User: What is the target, and where does the binder sit?

Model: It is a lysozyme inhibitor LprI family protein from an unclassified Methylomonas, possibly a single domain. The modelled site combines largely nonpolar helical surfaces with loops bearing acidic residues. No binder here has been made or tested; all structures and binding effects are predictions.

User: My binder is a nanobody, numbered sequentially rather than by an antibody scheme.

Target: MRALFFASLLFSYSRILLAESNCVVPNAHYEDIACAIEAFNSVEGQLNHTYKALFESMGSEDRAKLKEAQLAWVQFRDADTAFAYASSGEEGSLGALISTNHKLDITLERIKQLKGFAMDRTN

Starting nanobody: EVKLVESGGGLVQPGGSLRLSCAASGSTSGLKLMGWYRQTPGKQRDLVADITPSGKTNYGDSVKGRFTISRDNTKNTVYLQMNSLKPEDTAVYYCYGIDDYDELYWGQGTQVTVSS

Predicted complex (target, then binder):
Amino acid sequence: MRALFFASLLFSYSRILLAESNCVVPNAHYEDIACAIEAFNSVEGQLNHTYKALFESMGSEDRAKLKEAQLAWVQFRDADTAFAYASSGEEGSLGALISTNHKLDITLERIKQLKGFAMDRTN
Amino acid sequence: EVKLVESGGGLVQPGGSLRLSCAASGSTSGLKLMGWYRQTPGKQRDLVADITPSGKTNYGDSVKGRFTISRDNTKNTVYLQMNSLKPEDTAVYYCYGIDDYDELYWGQGTQVTVSS
Repeated sequence: MRALFFASLLFSYSRILLAESNCVVPNAHYEDIACAIEAFNSVEGQLNHTYKALFESMGSEDRAKLKEAQLAWVQFRDADTAFAYASSGEEGSLGALISTNHKLDITLERIKQLKGFAMDRTN
Repeated sequence: EVKLVESGGGLVQPGGSLRLSCAASGSTSGLKLMGWYRQTPGKQRDLVADITPSGKTNYGDSVKGRFTISRDNTKNTVYLQMNSLKPEDTAVYYCYGIDDYDELYWGQGTQVTVSS
């Protein structure tokens, strides 16, 4: 269950050694599937960091509500990504590229939302 | 976890042929894409080819018509037949795979050298 949503950045040591990332990052829209996945893994790390910081700033009741919201969001993200793949009419690397770029976009949006909550809590 | 192991690299003269293999092991039932990238030292990696379990293929422009990717789903193995090889095909060829969770896996790489 938890593997669905809080997977850390997953550069295994051996995987990192095999390929250097030379990807261009012009607006978080990638033309290469390996670049898109690597970018998403980095952004997922940012999401997890942002979530953890917000979570740790709260009391137990607020933490439960934040956790429930984040779990629902992960389910939405995965379903919406699968729909983006299906609606593209593509399979293979093109379909994976479309869906990964979509997942990246909605994850960046979630980071912005969570940071907004954190800023509100400072005052 | 998925492990990918390439084989079949080597030295060949221009115009020659080589066949690469990539065997997948571990949690392989969820692999939705397998294929190859290649990289020359100091340069960006290039997509060479990939293939889905249903057999749909994609090729990089520089290899289209010369290379053929295929797969044996019962062995979780993909093959790259490389024909009409050119010196610019010289690179380390890395097998890659993507699972149903969009996790990216790389093999160790196999050297292909095309030289007179």

How's binding affected by Lys32→Met/Leu104→Phe?

Model: Very negatively, in the prediction. The binder's Leu104, in CDR3, rests against target Ala34 and Ile37, while its Lys32, in CDR1, grazes target Tyr85. The mutant cannot be placed reliably. An aromatic ring may be too bulky against that helix, but neither replacement is isolated. The start remains the template, the best design so far.

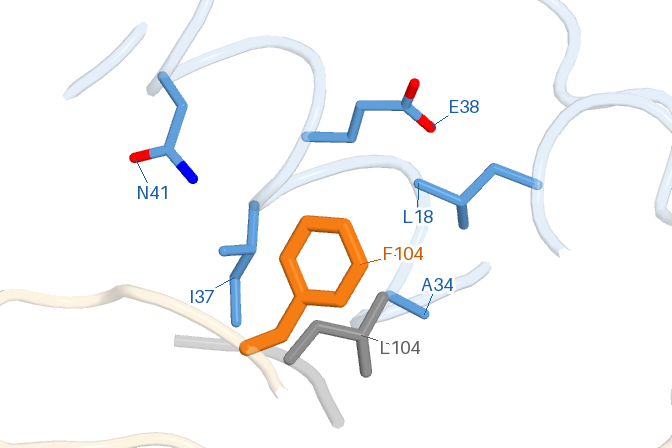
Leu104→Phe near target Ala34, Ile37 and Glu38, with the old side chain gray, the new one orange and target residues blue. Throughout, dashed lines are the polar contacts of just the one model drawn; the discussion ignores those that don't recur across predictions.

User: Thr52→Ser: keep or toss, binding-wise?

Model: Keep; predicted binding improves, and this becomes the template. Either CDR2 residue only brushes target Glu91 and Gly92, but binder Lys56 gains a salt bridge to target Glu90. Losing a methyl group may let CDR2 settle better against this acidic loop.

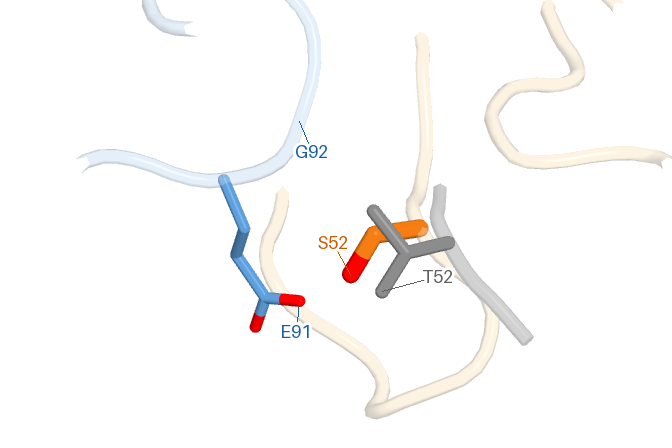
Thr52→Ser beside target Glu91 and Gly92.

User: Does Leu33→Thr/Lys56→Glu weaken binding?

Model: Yes, it is predicted to, severely. In the template, Leu33 in CDR1 covers target Gly92 and Ser93, and Lys56 pairs with target Glu90 while lying against Glu91. No dependable pose emerges for the mutant. Putting an acid beside those glutamates probably causes repulsion, and threonine offers less nonpolar surface.

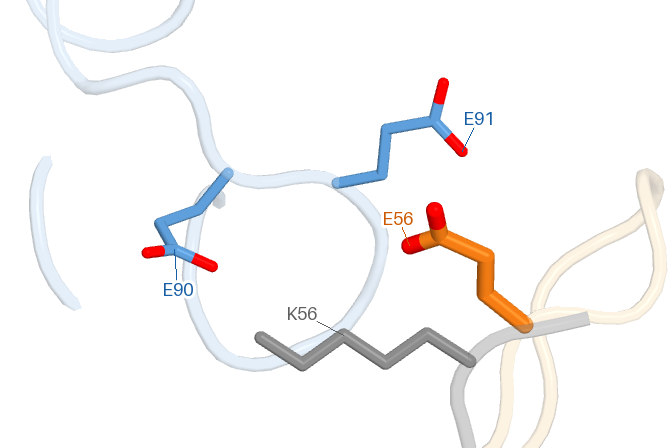
Lys56→Glu beside target Glu90 and Glu91.

User: Would ordering Leu33→Ile/Ser52→Thr give me a better binder than I have now?

Model: No, an equivalent binder is expected, so the template stays. Isoleucine covers target Gly92 and Ser93 as leucine does, and threonine just grazes Gly92. Binder Ser54 loses its hydrogen bond to target Glu91, and binder Lys56 its salt bridge. A new contact between framework Arg45 and target Leu18 may partly compensate.

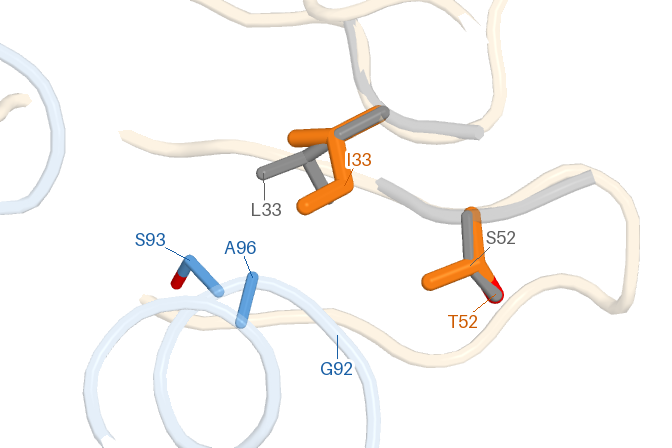
Leu33→Ile/Ser52→Thr near target Gly92, Ser93 and Ala96, with the old binder overlaid on the new pose.

User: Is binding gained or reduced with Ser54→Lys/Ile98→Val?

Model: Gained, as modelled, and both replacements carry forward. Binder Lys54 lies against target Glu91, where serine made a hydrogen bond. In CDR3, Val98 keeps contact with target Ile37 but releases Ile33. Elsewhere, binder Lys32 now meets target Ala96 and hydrogen-bonds to Ser99, and the backbone of binder Tyr101 bonds to target Lys103. The smaller valine may let these loops sit closer.

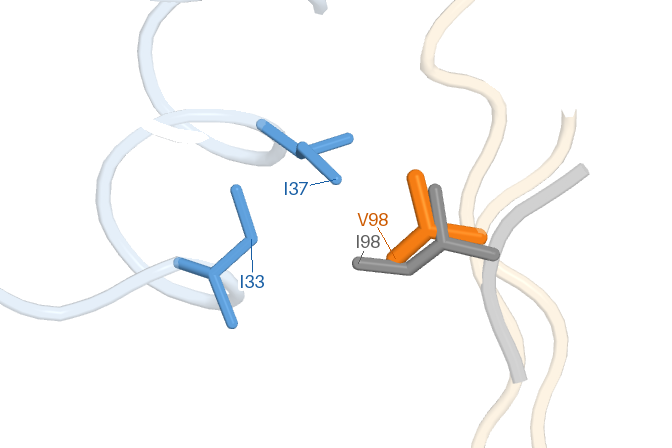
Ile98→Val beside target Ile33 and Ile37.

User: How's binding affected by Pro53→Leu/Lys54→Ile?

Model: Negatively, by the prediction. Isoleucine still leans on target Glu91, but leucine loses proline's faint contact there. Although binder Leu104 picks up target Glu38, the newly acquired contacts of binder Lys32 and Tyr101 disappear. Perhaps changing CDR2 tilts the whole nanobody.

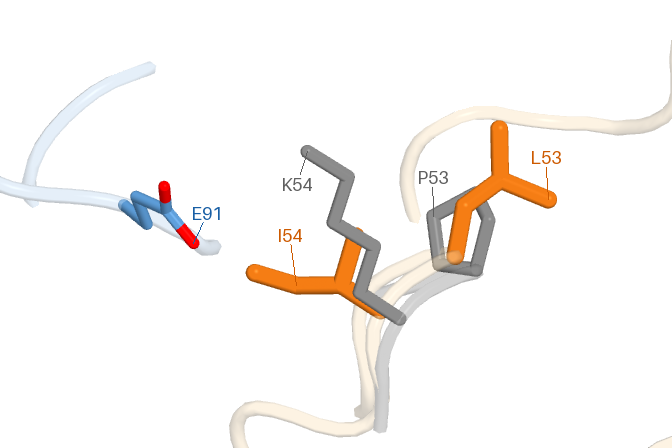
Pro53→Leu/Lys54→Ile near target Glu91, with the old binder overlaid on the new pose.

User: Leu33→Ser/Asp50→Gln: keep or toss?

Model: Toss; computed binding worsens greatly, with no trustworthy pose. Serine probably cannot cover target Gly92 and Ser93 as leucine does, and the longer glutamine may disrupt the hydrogen bond from binder Asp50 to target Ser93.

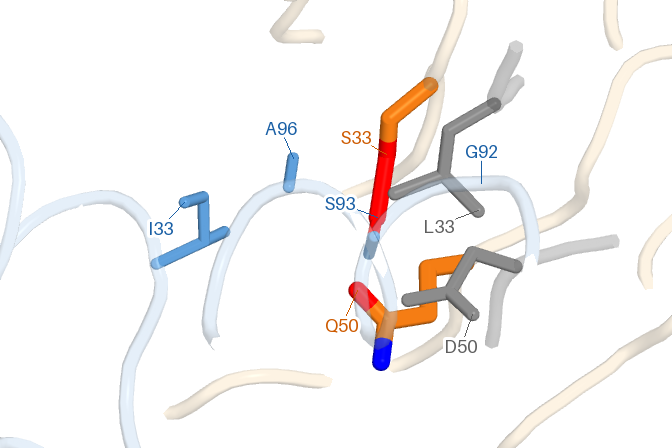
Leu33→Ser/Asp50→Gln near target Ile33, Gly92 and Ser93.

User: Does Tyr101→Ile/Asp102→Ser weaken binding?

Model: No, it strengthens predicted binding, giving a new template. In CDR3, Ile101 retains the backbone hydrogen bond to target Lys103 and adds contact with target Asp78. Binder Ser102 nestles against target Thr100 and hydrogen-bonds to it, replacing aspartate's bond to target Ser99 and salt bridge to Lys103. Binder Asn58 also loses its bond to target Ser93. A snug fit may outweigh these losses, though either replacement could be responsible.

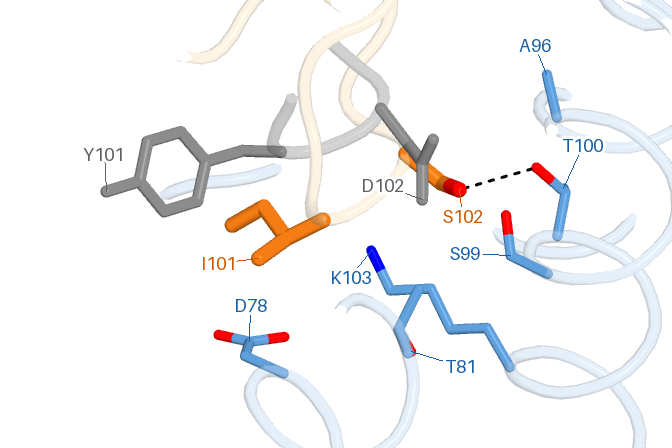
Tyr101→Ile/Asp102→Ser near target Asp78, Ser99, Thr100 and Lys103.

User: Would ordering Pro53→Gly/Val98→Ile give me a better binder?

Model: No, a worse one is expected. Glycine, like proline, hardly reaches target Glu91, while isoleucine regains target Ile33 alongside Ile37. These contacts don't explain the decline; a floppier CDR2 or crowding under CDR3 might.

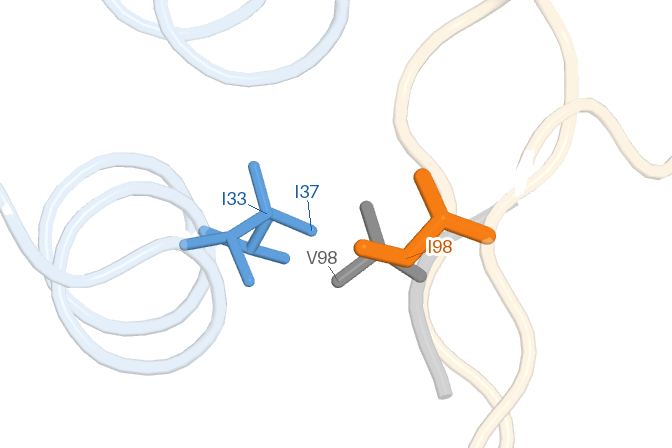
Val98→Ile beside target Ile33 and Ile37.

User: Is binding gained or reduced with Lys32→Ile/Asp100→Ile?

Model: Gained, in the model, and both join the template. Binder Ile32 keeps lysine's contacts with target Tyr85 and Ala96, giving up the hydrogen bond to Ser99. Binder Asp100 only skims target Thr81 and Ala82, whereas its replacement sits against Ala82 and Tyr85. This largely nonpolar patch plausibly prefers hydrocarbon to charges that must shed water.

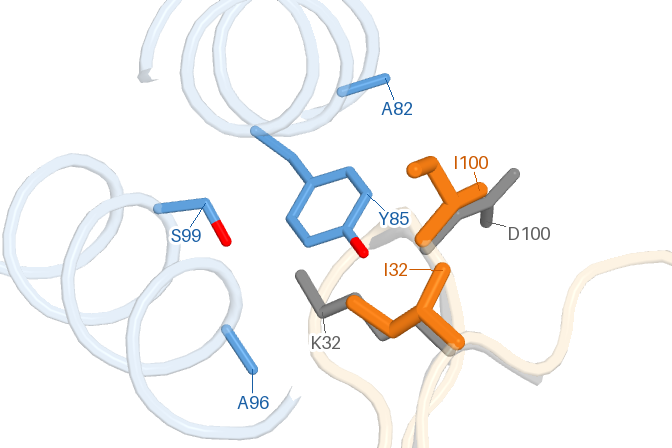
Lys32→Ile/Asp100→Ile near target Ala82, Tyr85, Ala96 and Ser99.

User: How's binding affected by Leu104→Lys?

Model: Very negatively, as computed. Leucine spans target Ala34 and Ile37, but lysine holds only Ile37. The likely cost is lost packing plus a charge on a hydrophobic surface, despite the nearby target Glu38.

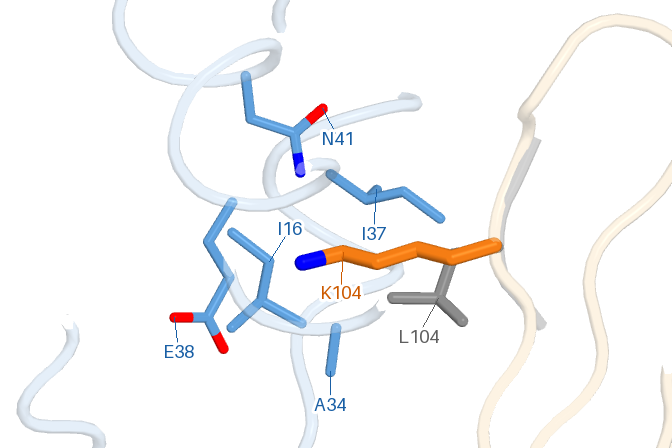
Leu104→Lys near target Ala34, Ile37 and Glu38.

User: Asp50→Tyr/Ser102→Pro: keep or toss?

Model: Toss; predicted binding falls sharply, and the mutant's placement is uncertain. Proline lacks the hydroxyl that serine offers target Thr100, and it constrains the backbone. Binder Asp50 by now only grazes target Ser93, but tyrosine may be too large there.

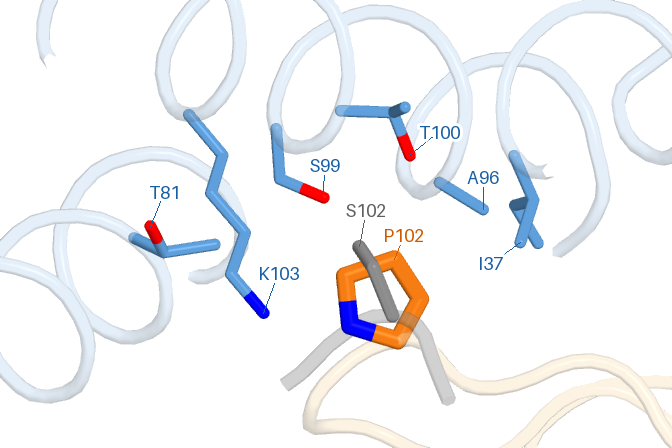
Ser102→Pro near target Ser99, Thr100 and Lys103.

User: Does Ile32→His/Ser102→Ile weaken binding?

Model: Yes, greatly, according to the prediction. Histidine keeps target Tyr85 but loses Ala96, and binder Ile100 slips off that tyrosine. Binder Ile102 touches target Ile37, Thr81, Ala96, Ser99 and Thr100, yet loses serine's hydrogen bond. Wider contact here may mean a bulky residue wedging the surfaces apart.

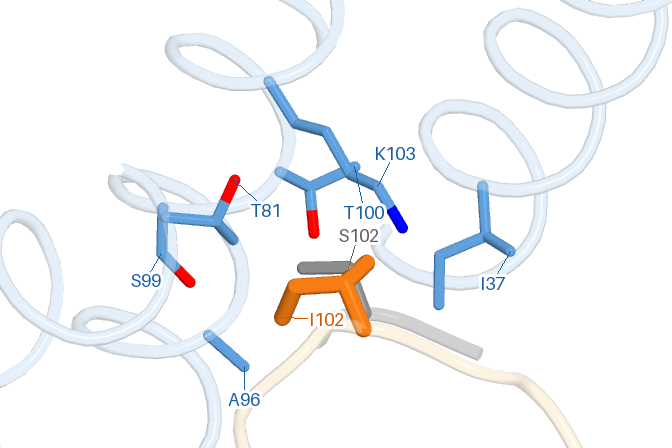
Ser102→Ile among target Ile37, Thr81, Ala96, Ser99 and Thr100.

User: Would ordering Lys54→Arg/Glu103→Asn give me a better binder?

Model: No, an equivalent one is predicted, so the template stands. Arginine keeps the packing and backbone hydrogen bond with target Glu91 and adds a salt bridge to it. Asparagine gives up glutamate's contact with target Phe11 and scarcely reaches Lys103, while framework Gln44 picks up target Ser21. These changes may cancel, or each matter little.

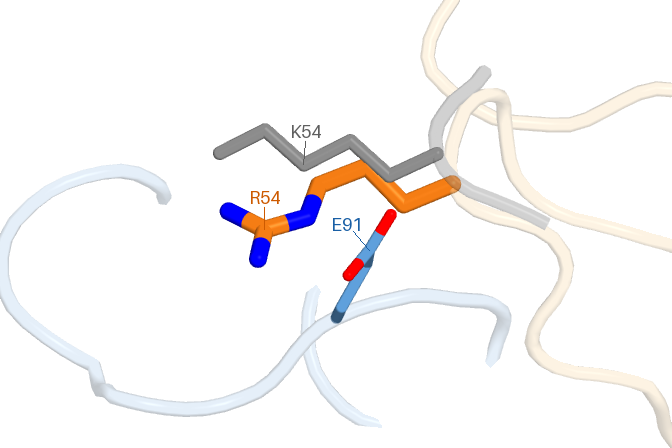
Lys54→Arg beside target Glu91.

User: Is binding gained or reduced with Leu33→Gln/Ser52→His?

Model: Much reduced, as modelled. Glutamine retains target Gly92 but loses Ser93. Histidine lies against target Glu91 and Gly92, trading serine's hydrogen bond to Glu91 for one to target Tyr85, and binder Lys54 gains a salt bridge to target Glu91. Polarity at binder position 33 or bulk at 52 probably outweighs the additions.

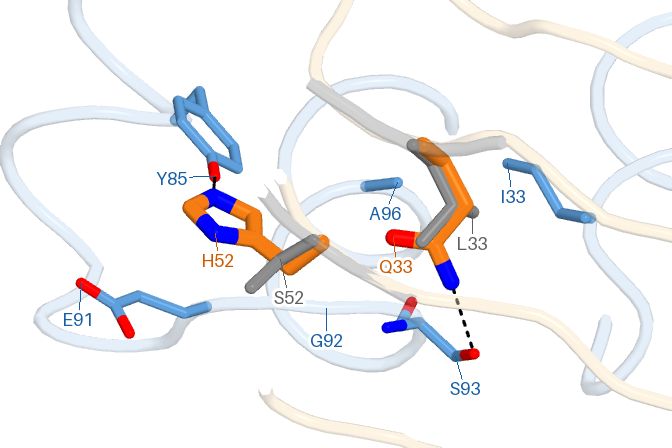
Leu33→Gln/Ser52→His near target Tyr85, Glu91, Gly92 and Ser93.

User: How's binding affected by Ile32→Trp/Ser102→His?

Model: Negatively, by a wide predicted margin. Tryptophan still meets target Tyr85 and Ala96. Histidine touches target Ser99 and Thr100, but its hydrogen bond goes to Ser99 instead of Thr100. Binder Ile100 loses its packing with target Ala82 and Tyr85, as does binder Ser52 with target Glu91, suggesting that the larger rings prop the interface open.

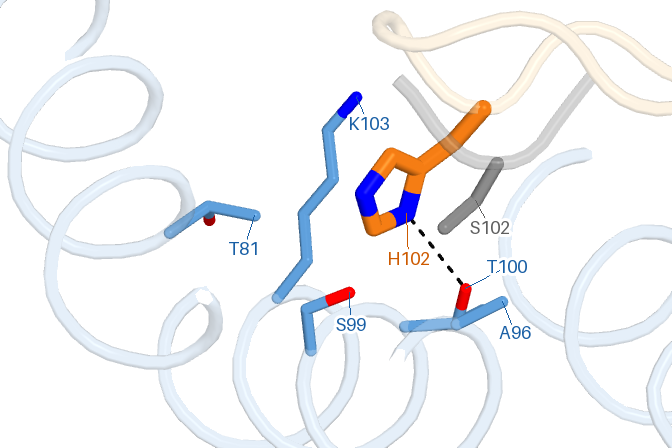
Ser102→His near target Ala96, Ser99 and Thr100.

User: Asp50→Met/Ile100→Leu: keep or toss?

Model: Toss; expected binding is far worse. Methionine makes fuller contact with target Ser93 than aspartate does, and leucine meets target Ala82 and Tyr85 just as isoleucine does. The contacts leave this drop unexplained.

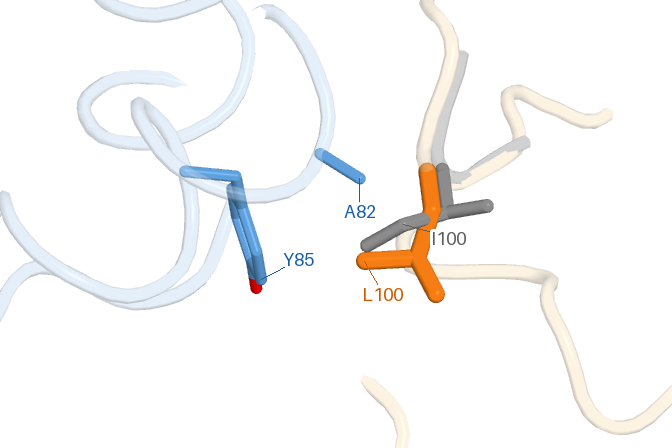
Ile100→Leu beside target Ala82 and Tyr85.

User: Does Lys54→Gly/Leu104→Met weaken binding?

Model: No, predicted binding looks unaffected, and the template stays. Glycine loses lysine's packing against target Glu91 but keeps the backbone hydrogen bond, which needs no side chain. Methionine, flexible and nonpolar, covers target Ala34 and Ile37 as leucine does.

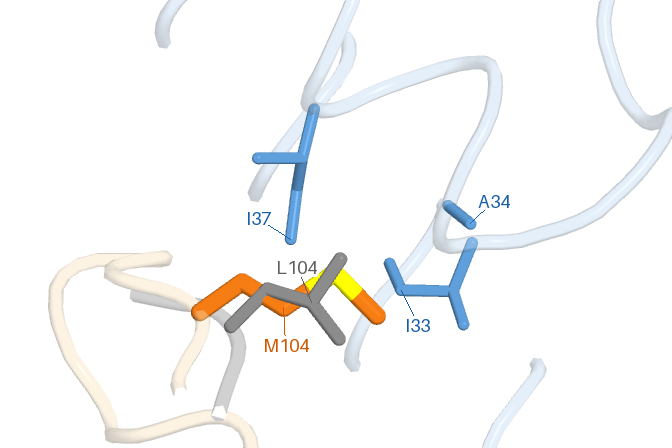
Leu104→Met near target Ile33, Ala34 and Ile37.

User: Which design comes out best overall?

Model: The one carrying Lys32→Ile/Thr52→Ser/Ser54→Lys/Ile98→Val/Asp100→Ile/Tyr101→Ile/Asp102→Ser. It is predicted to bind far better than the start, with a confidently modelled interface.

Final nanobody: EVKLVESGGGLVQPGGSLRLSCAASGSTSGLILMGWYRQTPGKQRDLVADISPKGKTNYGDSVKGRFTISRDNTKNTVYLQMNSLKPEDTAVYYCYGVDIISELYWGQGTQVTVSS

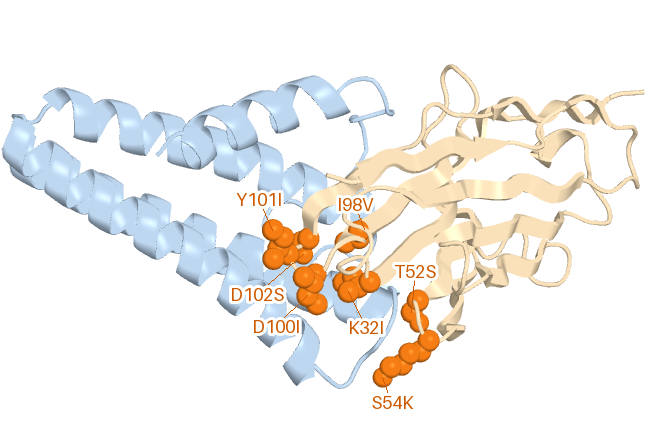
The final complex, with the target pale blue, the binder pale orange and side chains that differ from the start as orange spheres.

User: So what does this target want from a binder?

Model: The predictions favor moderately sized aliphatic side chains against its helices: binder Ile32 on target Tyr85 and Ala96, binder Ile100 on target Ala82 and Tyr85, binder Val98 on target Ile37, and leucine or methionine at binder position 104 over target Ala34 and Ile37. Binder Ile101 adds packing and a backbone bond, while its neighbor at 102 does best as a small serine bonding to target Thr100.

At the acidic loop, they favor leucine or isoleucine at binder position 33 over target Gly92 and Ser93, a small hydroxyl residue at binder position 52, and binder Lys56 facing target Glu90. Binder position 54 appears more tolerant. Framework Tyr37, Arg45, Tyr94 and Trp106 support the interface around target Leu18, Asp32, Ala34 and Glu38, though no mutant probes them.

On the binder, the predictions argue against lysine at 104 and, less certainly because those replacements come in pairs, against bulk at 102, rings at 32 or 104, polar residues at 33, an acid at 56, and replacing Asp50 or Pro53. They favor side chains that fit without dislodging their neighbors over those that merely touch more of the target.